Scientist: How does a nanobody grip a site that mixes greasy aromatic side chains with exposed backbone and scattered polar groups? The target is an SgcJ/EcaC family oxidoreductase from a Gemmatimonadales bacterium.

Target sequence: MAGLRRVSMLGIMVFAMSGACRPKDGPPPDQSAPSGLSPADEARIRSVDSAFMAAANAGDAEAVAAVYADDGALLAPNLPPQKGRDAIKAFWGGFLDVYTVRFEVASDTIEGRGDLAYNQGRYRFSAVPKAKGAPGVADEGKFIEILRKQPDGSWKYVLDMYSSNLALQH

Starting nanobody: QVQLQESGGGLVQAGGSLRLSCAASGYAYGVFYNGWYRQAPGKEREFVAAIYSNGGTIYADSVKGRFTISRDNAKNTVYLQMNSLKPEDTAVYYCAAIFSIVSRGKYWGQGTQVTVSS

In silico complex, binder last:
């Protein structure tokens, strides 16, 4: 009986085989790089879209531009890329200063790794011109945004591209 | 029918000035974007300057400080004031309009030739 327990103590091989050093169910937390977004980072990314909607619906082009990184770009159809906050503010100001808008944005997929993520989703808006008698504008479409995590832990758009679902005019 | 007509092109000495005009007709409501583009022989059309419906302006780096875009709403006319012209500014200049951030098309003028001699 005692010798058998000593042979079990040679279960040092069992310790060496410790595949028993196998972590809990699943691999240990990744010590090198995140393999996905934390729930907190996903919520922060969703809040960037909420801030965009709130600013756009308030007609505040400065606040809209602020959800973009300083080196961010807006990739609008039929225009060259609008690079940097000044260009992005000019684009949004050109629209929001002459229309009262109601934007709705909904994410379909959010995925990321480390400080980089994408958010692909859908948009709808209606816009009533501030000038009396002019017709309204409405659209629905899809977007993709590339976001980068900032040093303060917030997220900002570095690329923002959208495309209407409506037919092209000829 | 939206129509855009450029004018004011011509031959000018390096260091000189020209003012291009783009008269617009056939639209009843505000234009989101008016732009100037140019195309030199054998090159792609490139952006020069734009003015948004709120008066905000954007310029290509190559023209900043030399060119000024403006709009006279009473005349439905967009202008490009070009100062300190260089031979590399030689191109056909086109004006363009977009009516909303929903891109279903861009309207173009016929173009006006600008030639800058050394």
């Amino acid at each position: 009986m005692a010798g058998l327990r000593r042979v079990s103590m040679l279960g040092i091989m069992v310790f060496a085989m410790s595949g028993a050093c196998r972590p809990k169910d699943g691999p240990p937390p990744d010590q090198s790089a995140p393999s996905g977004l934390s729930p907190a980072d996903e919520a922060r990314i969703r809040s960037v879209d909420s801030a965009f909607m709130a600013a756009a619906n308030a007609g505040d082009a400065e606040a809209v531009a602020a959800v973009y990184a300083d080196d961010g770009a807006l990739l609008a159809p039929n225009l060259p890329p609008q690079k940097g906050r000044d260009a992005i503010k000019a684009f949004w100001g050109g629209f929001l200063d002459v229309y009262t808008v109601r934007f709705e944005v909904a994410s379909d997929t959010i995925e990321g790794r480390g400080d980089l993520a994408y958010n692909q989703g859908r948009y709808r808006f209606s816009a009533v011109p501030k000038a009396k008698g002019a017709p309204g504008v409405a659209d629905e479409g899809k977007f993709i945004e590339i976001l980068r995590k900032q040093p303060d832990g917030s997220w900002k758009y570095v690329l923002d591209m959208y495309s209407s679902n409506l037919a092209l005019q000829h | 029918q939206v129509q855009l007509q450029e004018s004011g092109g011509g031959l000018v000495q390096a260091g000189g000035s020209l003012r291009l005009s783009c008269a617009a007709s056939g639209y009843a409501y505000g234009v989101f974007y008016n732009g100037w583009y140019r195309q030199a022989p054998g090159k792609e059309r490139e952006f020069v300057a734009a003015i948004y419906s709120n008066g905000g302006t954007i310029y290509a780096d190559s023209v900043k400080g030399r060119f000024t875009i403006s709009r006279d709403n009473a005349k439905n006319t967009v202008y490009l004031q070009m100062n300190s012209l260089k031979p590399e500014d030689t191109a056909v200049y086109y004006c363009a309009a977009i009516f909303s951030i929903v891109s279903r098309g861009k309207y173009w003028g016929q173009g006006t030739q600008v030639t800058v001699s050394s």

Colleague: It has to cover nonpolar surface without stranding polar groups. The structures and binding effects here are a prediction model's plausible guesses, not measurements. Numbering is sequential along each chain, and each step is compared with the parent, the best design so far.

Scientist: Binder Y33 rests on target L79, while binder N54 hydrogen-bonds to target G93 and D97. Any binding penalty from Y33→F/N54→T?

Colleague: Yes, a large predicted penalty. F33 still meets L79, but T54 makes neither hydrogen bond. Losing them may matter, though the missing tyrosine hydroxyl could contribute too.

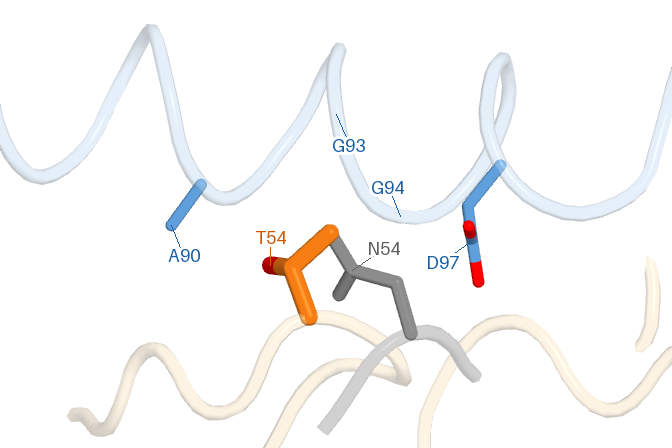
N54→T beside target G93 and D97, with the old side chain gray, the new one orange and target residues blue. Each close-up shows one of several predicted models, with close polar atoms joined by dashes; some don't hold up in repeat predictions, and the text doesn't count them.

Scientist: S53, in CDR2, hydrogen-bonds to the backbone of target G94. Is S53→F predicted to strengthen or weaken binding?

Colleague: To weaken it. The ring reaches target V98, which apparently does not repay the lost bond to the helix.

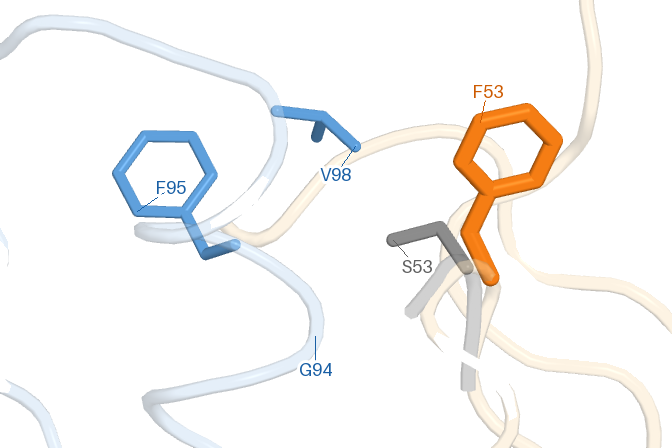
S53→F near target G94, F95 and V98.

Scientist: Binder N54 lies against that helix, and S103, in CDR3, hydrogen-bonds to target N78. Does N54→Y/S103→Q hold the target more firmly than the parent?

Colleague: No, far less firmly in the prediction, and no reliable pose emerges. Both side chains grow, so crowding is plausible at either position.

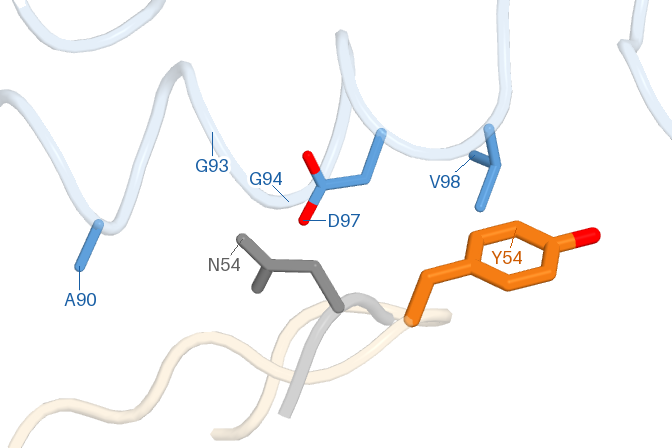
N54→Y near target G93, G94 and D97.

Scientist: Binder Y107 only grazes target Q169. If I introduce Y107→L, does binding go down?

Colleague: No, predicted binding holds about steady. Leucine finds no lasting contact, and there was probably little to lose. The parent stays.

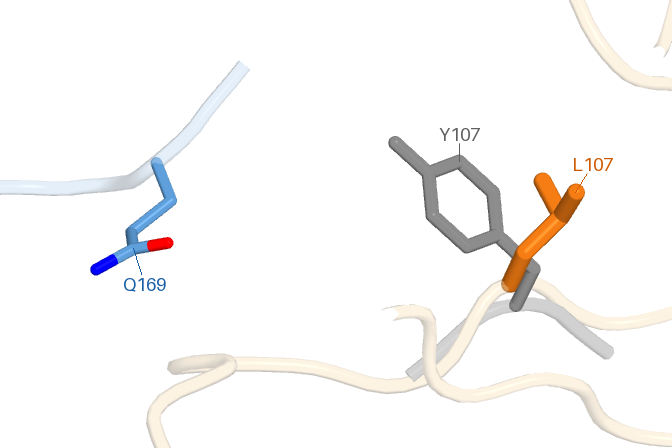
Y107→L near target Q169.

Scientist: F32, in CDR1, sits on target F91, G94 and F95. Is F32→R an upgrade or a downgrade?

Colleague: A steep predicted downgrade, with no trustworthy placement of the nanobody. Glycine leaves room for a ring between the target's phenylalanines, whereas arginine would presumably bury a charge there.

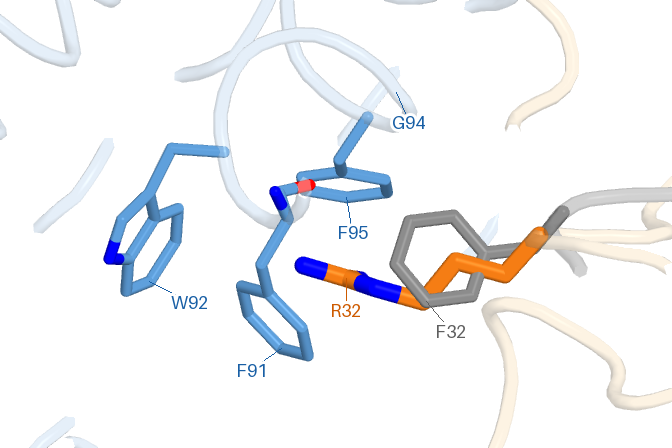
F32→R laid onto the parent's pose, beside target F91, G94 and F95.

Scientist: Binder Y29 touches target G133 through P135 and hydrogen-bonds to G133's backbone. Binder I58 contacts target A87 and A90. Does Y29→F/I58→N carry a penalty?

Colleague: None; it's a predicted bonus, and both replacements enter the parent. F29 gives up the bond but keeps A134 and P135, while N58 gains a hydrogen bond to target Q82. That new partner could explain the gain, though neither replacement appears alone.

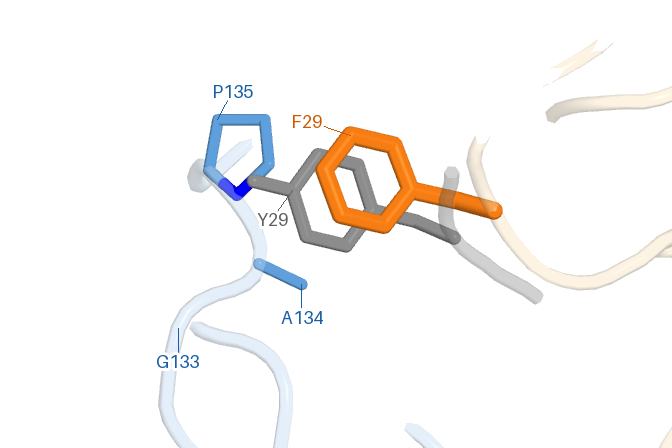
Y29→F beside target G133, A134 and P135.

Scientist: Back to binder Y33, on target L79. Should Y33→Q strengthen or weaken binding?

Colleague: It is predicted to weaken it greatly. Glutamine hardly reaches L79, and binder I98 loses target N78. The broad tyrosine side chain probably covers the leucine and supports neighboring contacts.

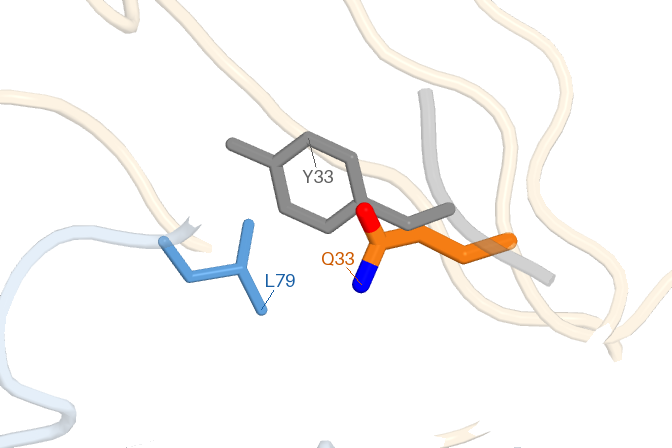
Y33→Q beside target L79.

Scientist: Binder V31 has no stable contact. Binder Y52 hydrogen-bonds to target Q82 and lies against A90, F91 and G94. Is the target held more firmly with V31→P/Y52→F?

Colleague: Yes, more firmly according to the model, so both carry forward. F52 keeps A90 and F91, and P31 makes no lasting contact either. Proline might stiffen CDR1, or the hydroxyl might be dispensable with N58 available to Q82; the contacts don't settle it.

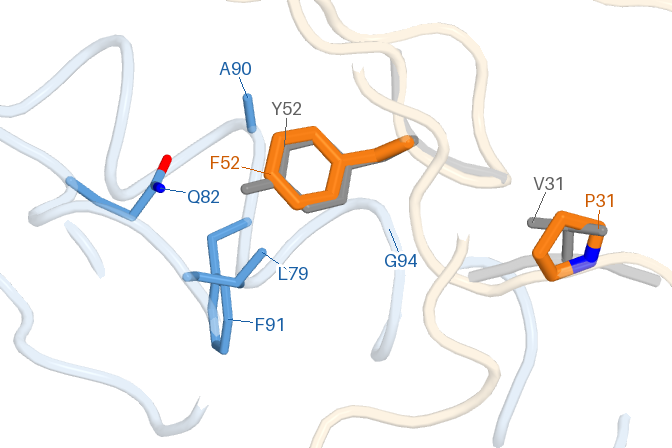
V31→P/Y52→F with target Q82, A90 and F91.

Scientist: In CDR3, I98 touches target N78 and L79, and V102 touches target F125 and D139. Does binding drop with I98→L/V102→K?

Colleague: Yes, predicted binding drops sharply. L98 keeps both partners. K102 leaves F125 and bonds to the backbone of target A138, forming no salt bridge with D139. Lost nonpolar contact is a plausible cause, but leucine's different shape may also count.

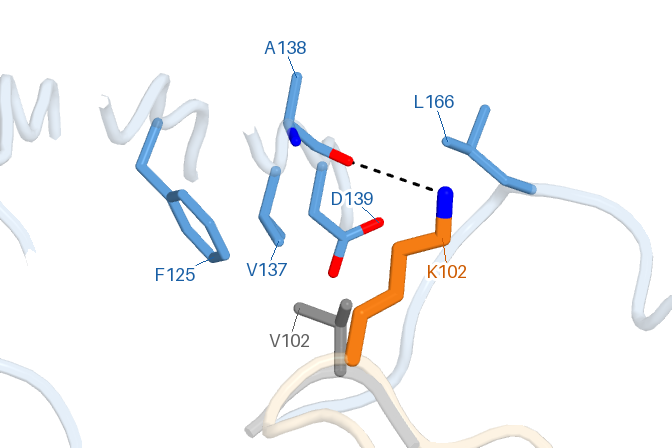
V102→K near target F125, A138 and D139.

Scientist: G105, also in CDR3, just brushes target N78. Upgrade or downgrade for G105→Y?

Colleague: A predicted upgrade, and the new parent. Tyrosine lies against target V137 and hydrogen-bonds to A138's backbone. The pose shifts: binder Y37 bonds to target N78's backbone, and binder F47 and F52 reach target L79. Binder F29 loses A134 and P135, and N54 trades its backbone bond from target G93 to A90. The benefit probably combines the added ring with this reseating.

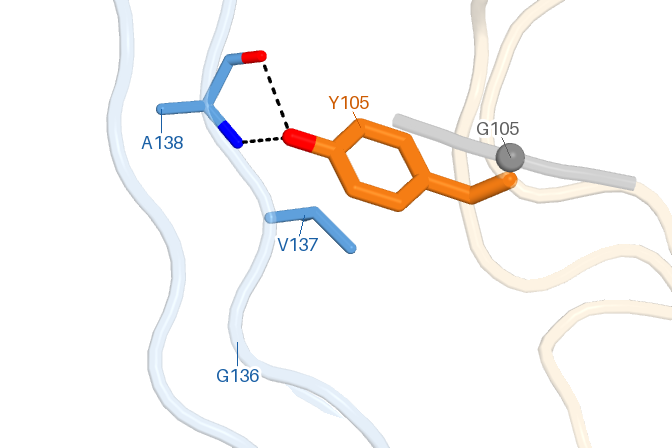
G105→Y near target V137 and A138, with the old binder laid onto the new pose.

Scientist: Binder P31 now skims target V98, and binder N54 nestles against target A90 and G94. Is there a cost to P31→I/N54→W?

Colleague: Yes, a heavy predicted cost, and the complex has no dependable pose. Tryptophan may be too bulky so close to the helix, though removing proline could also unsettle CDR1.

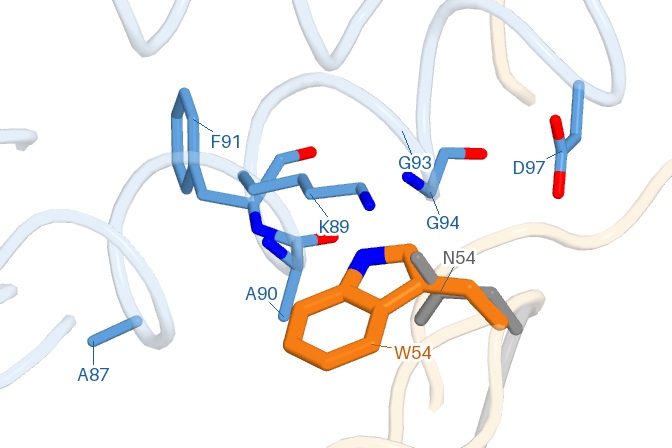
N54→W laid onto the parent's pose, near target A90 and G94.

Scientist: Binder A28 barely meets target K132, while binder V102 now contacts target D139 and Y162. Stronger or weaker with A28→T/V102→S?

Colleague: Much weaker, the model predicts. S102 hydrogen-bonds to D139 but loses Y162, and T28 meets target V98. The pose moves, taking binder F32 off target F91, G94 and F95. Losing that aromatic contact likely outweighs the new bond, whichever replacement drives the movement.

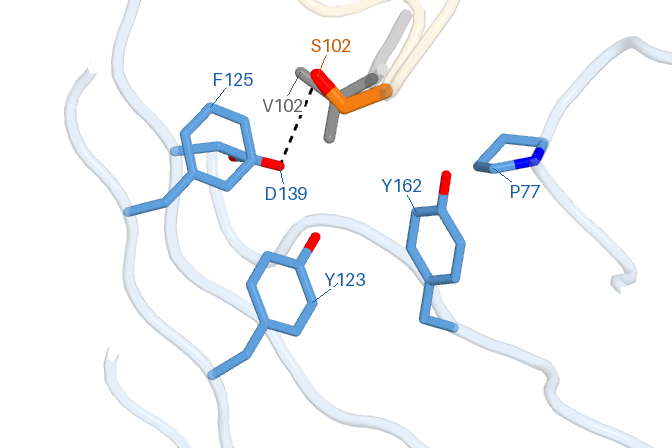
V102→S near target D139 and Y162.

Scientist: Binder F99 lies against target Y99, A134 and P135, with binder V102 still on D139 and Y162. Does F99→Y/V102→K give a firmer hold?

Colleague: No, a far looser predicted hold. The binder's new tyrosine loses that packing, making only a backbone hydrogen bond with target Y99. K102 leaves Y162 and again bonds to A138, while binder R104 loses its own bond there. Competition for that backbone is possible, but either replacement could be responsible.

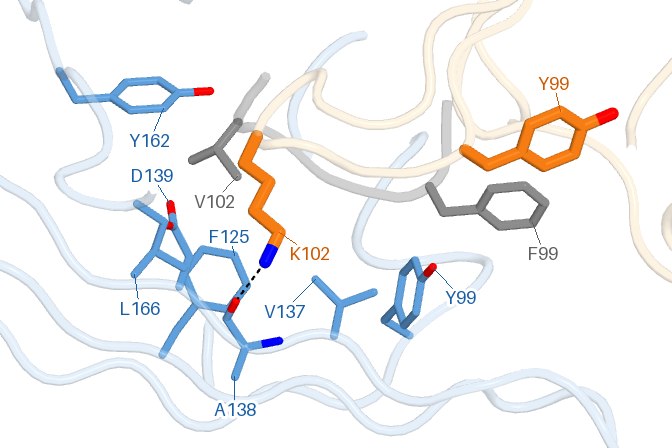
F99→Y/V102→K with target Y99, A138, D139 and Y162.

Scientist: Binder Y33 covers target L79, and binder S100 touches target V137. If I make Y33→L/S100→R, does binding fall?

Colleague: Yes, it is predicted to fall a long way, leaving no convincing pose. Leucine may not substitute for the ring, or arginine may not fit where serine did.

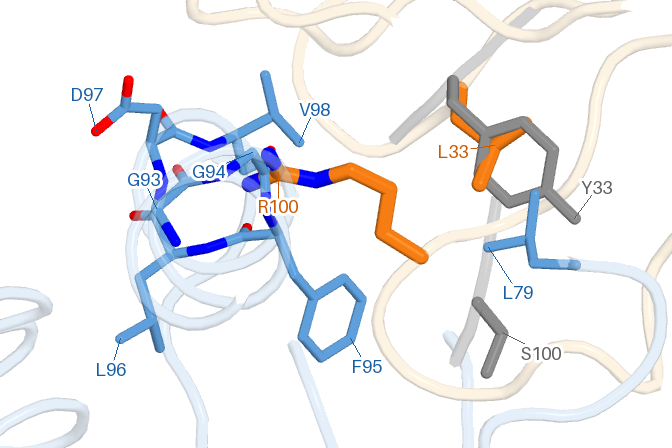
Y33→L/S100→R laid onto the parent's pose, with target L79, F95 and V98.

Scientist: Binder N54 has that bond to target A90's backbone. Is N54→L alone an upgrade or a downgrade?

Colleague: A major predicted downgrade, without a credible pose. Leucine is about asparagine's size but its side chain cannot hydrogen-bond, so bulk alone is an unlikely explanation. Together with the threonine, tyrosine and tryptophan variants, this suggests the amide itself matters.

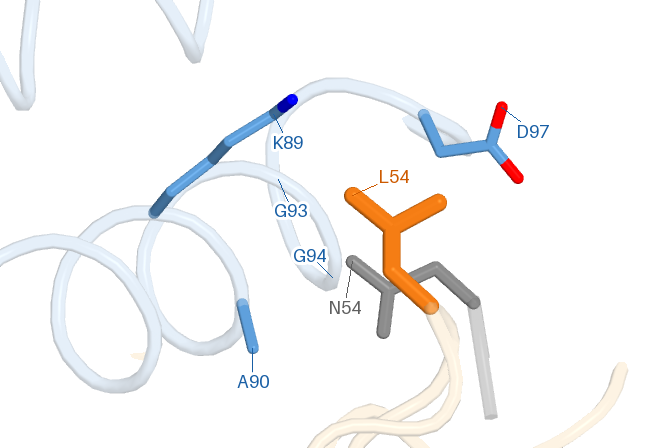
N54→L near target A90, G93 and G94.

Scientist: Binder F32 sits on target F91, G94 and F95. Binder I101 fills a pocket of target F91, W92, F95, F103, F125 and Y162. Any penalty from F32→Y/I101→W?

Colleague: Yes, a predicted penalty. Y32 adds a bond to F91's backbone and W101 adds target Y123, while binder V102 loses Y162 and binder R104 loses its bond to A138. Tryptophan might nudge CDR3 aside, or the hydroxyl might be costly to bury. Extra contacts need not mean a better fit.

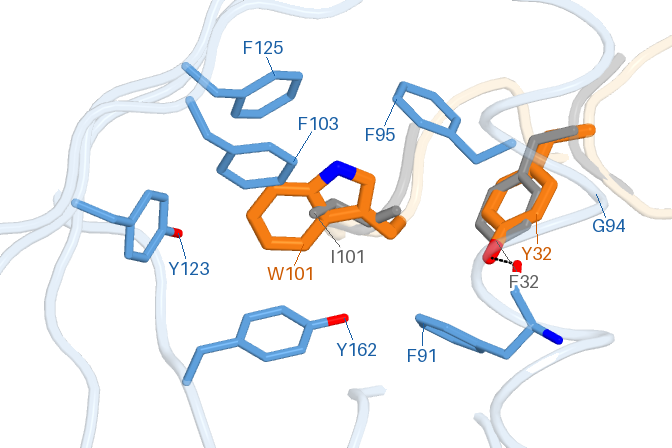
F32→Y/I101→W among target F91, F95, Y123 and Y162.

Scientist: With binder I101 in that pocket and binder Y105 on target V137 and A138, would I101→V/Y105→G strengthen or weaken binding?

Colleague: Weaken it, in the prediction. V101 keeps only F95 and F125, and the pose shifts, undoing the contacts that binder Y37, F47 and F52 gained with Y105. Valine probably underfills the pocket, but removing the helpful tyrosine could explain the decline by itself.

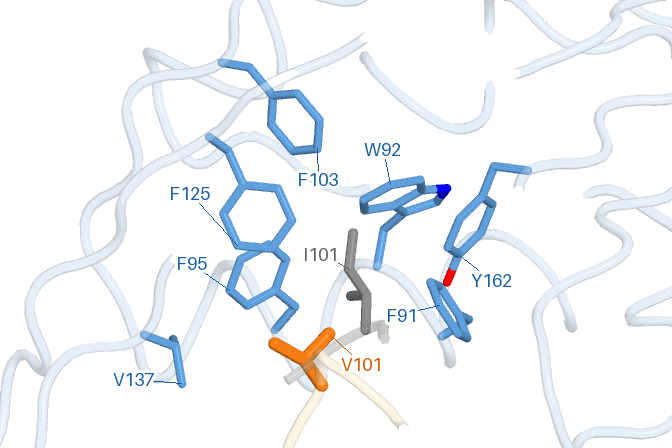
I101→V among target F91, W92, F95, F125 and Y162.

Scientist: Which design comes out best, then?

Colleague: The one carrying Y29→F/V31→P/Y52→F/I58→N/G105→Y. It is predicted to bind far better than the start, with a confidently modelled interface.

Its sequence: QVQLQESGGGLVQAGGSLRLSCAASGYAFGPFYNGWYRQAPGKEREFVAAIFSNGGTNYADSVKGRFTISRDNAKNTVYLQMNSLKPEDTAVYYCAAIFSIVSRYKYWGQGTQVTVSS

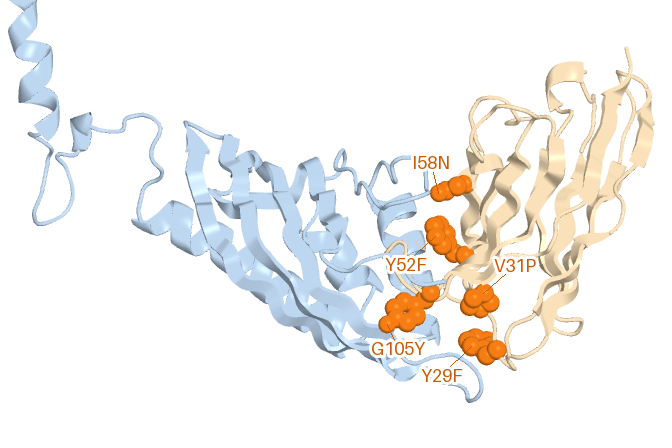
The final complex, with the target pale blue, the binder pale orange and side chains that differ from the start as orange spheres.

Scientist: So what does this target want from a binder?

Colleague: The predictions favor a fitted nonpolar core: binder F32 on target F91 and F95, I101 in the aromatic pocket, and Y33, F47 and F52 around target L79. Binder Y105 adds a ring against target V137 and a bond to A138. Binder F99 and V102 also look worth keeping, though that evidence, like the evidence for I101, comes from paired replacements.

Around the core, they favor compact polar side chains: binder S53 and N54 bonding to the target helix's backbone, and probably N58 to target Q82 and S103 to target N78. Binder position 107 tolerates leucine. The predictions argue against a charge at binder position 32, giving up the tyrosine at 33, greasy replacements at 53 or 54 and, more tentatively, lysine or serine at 102.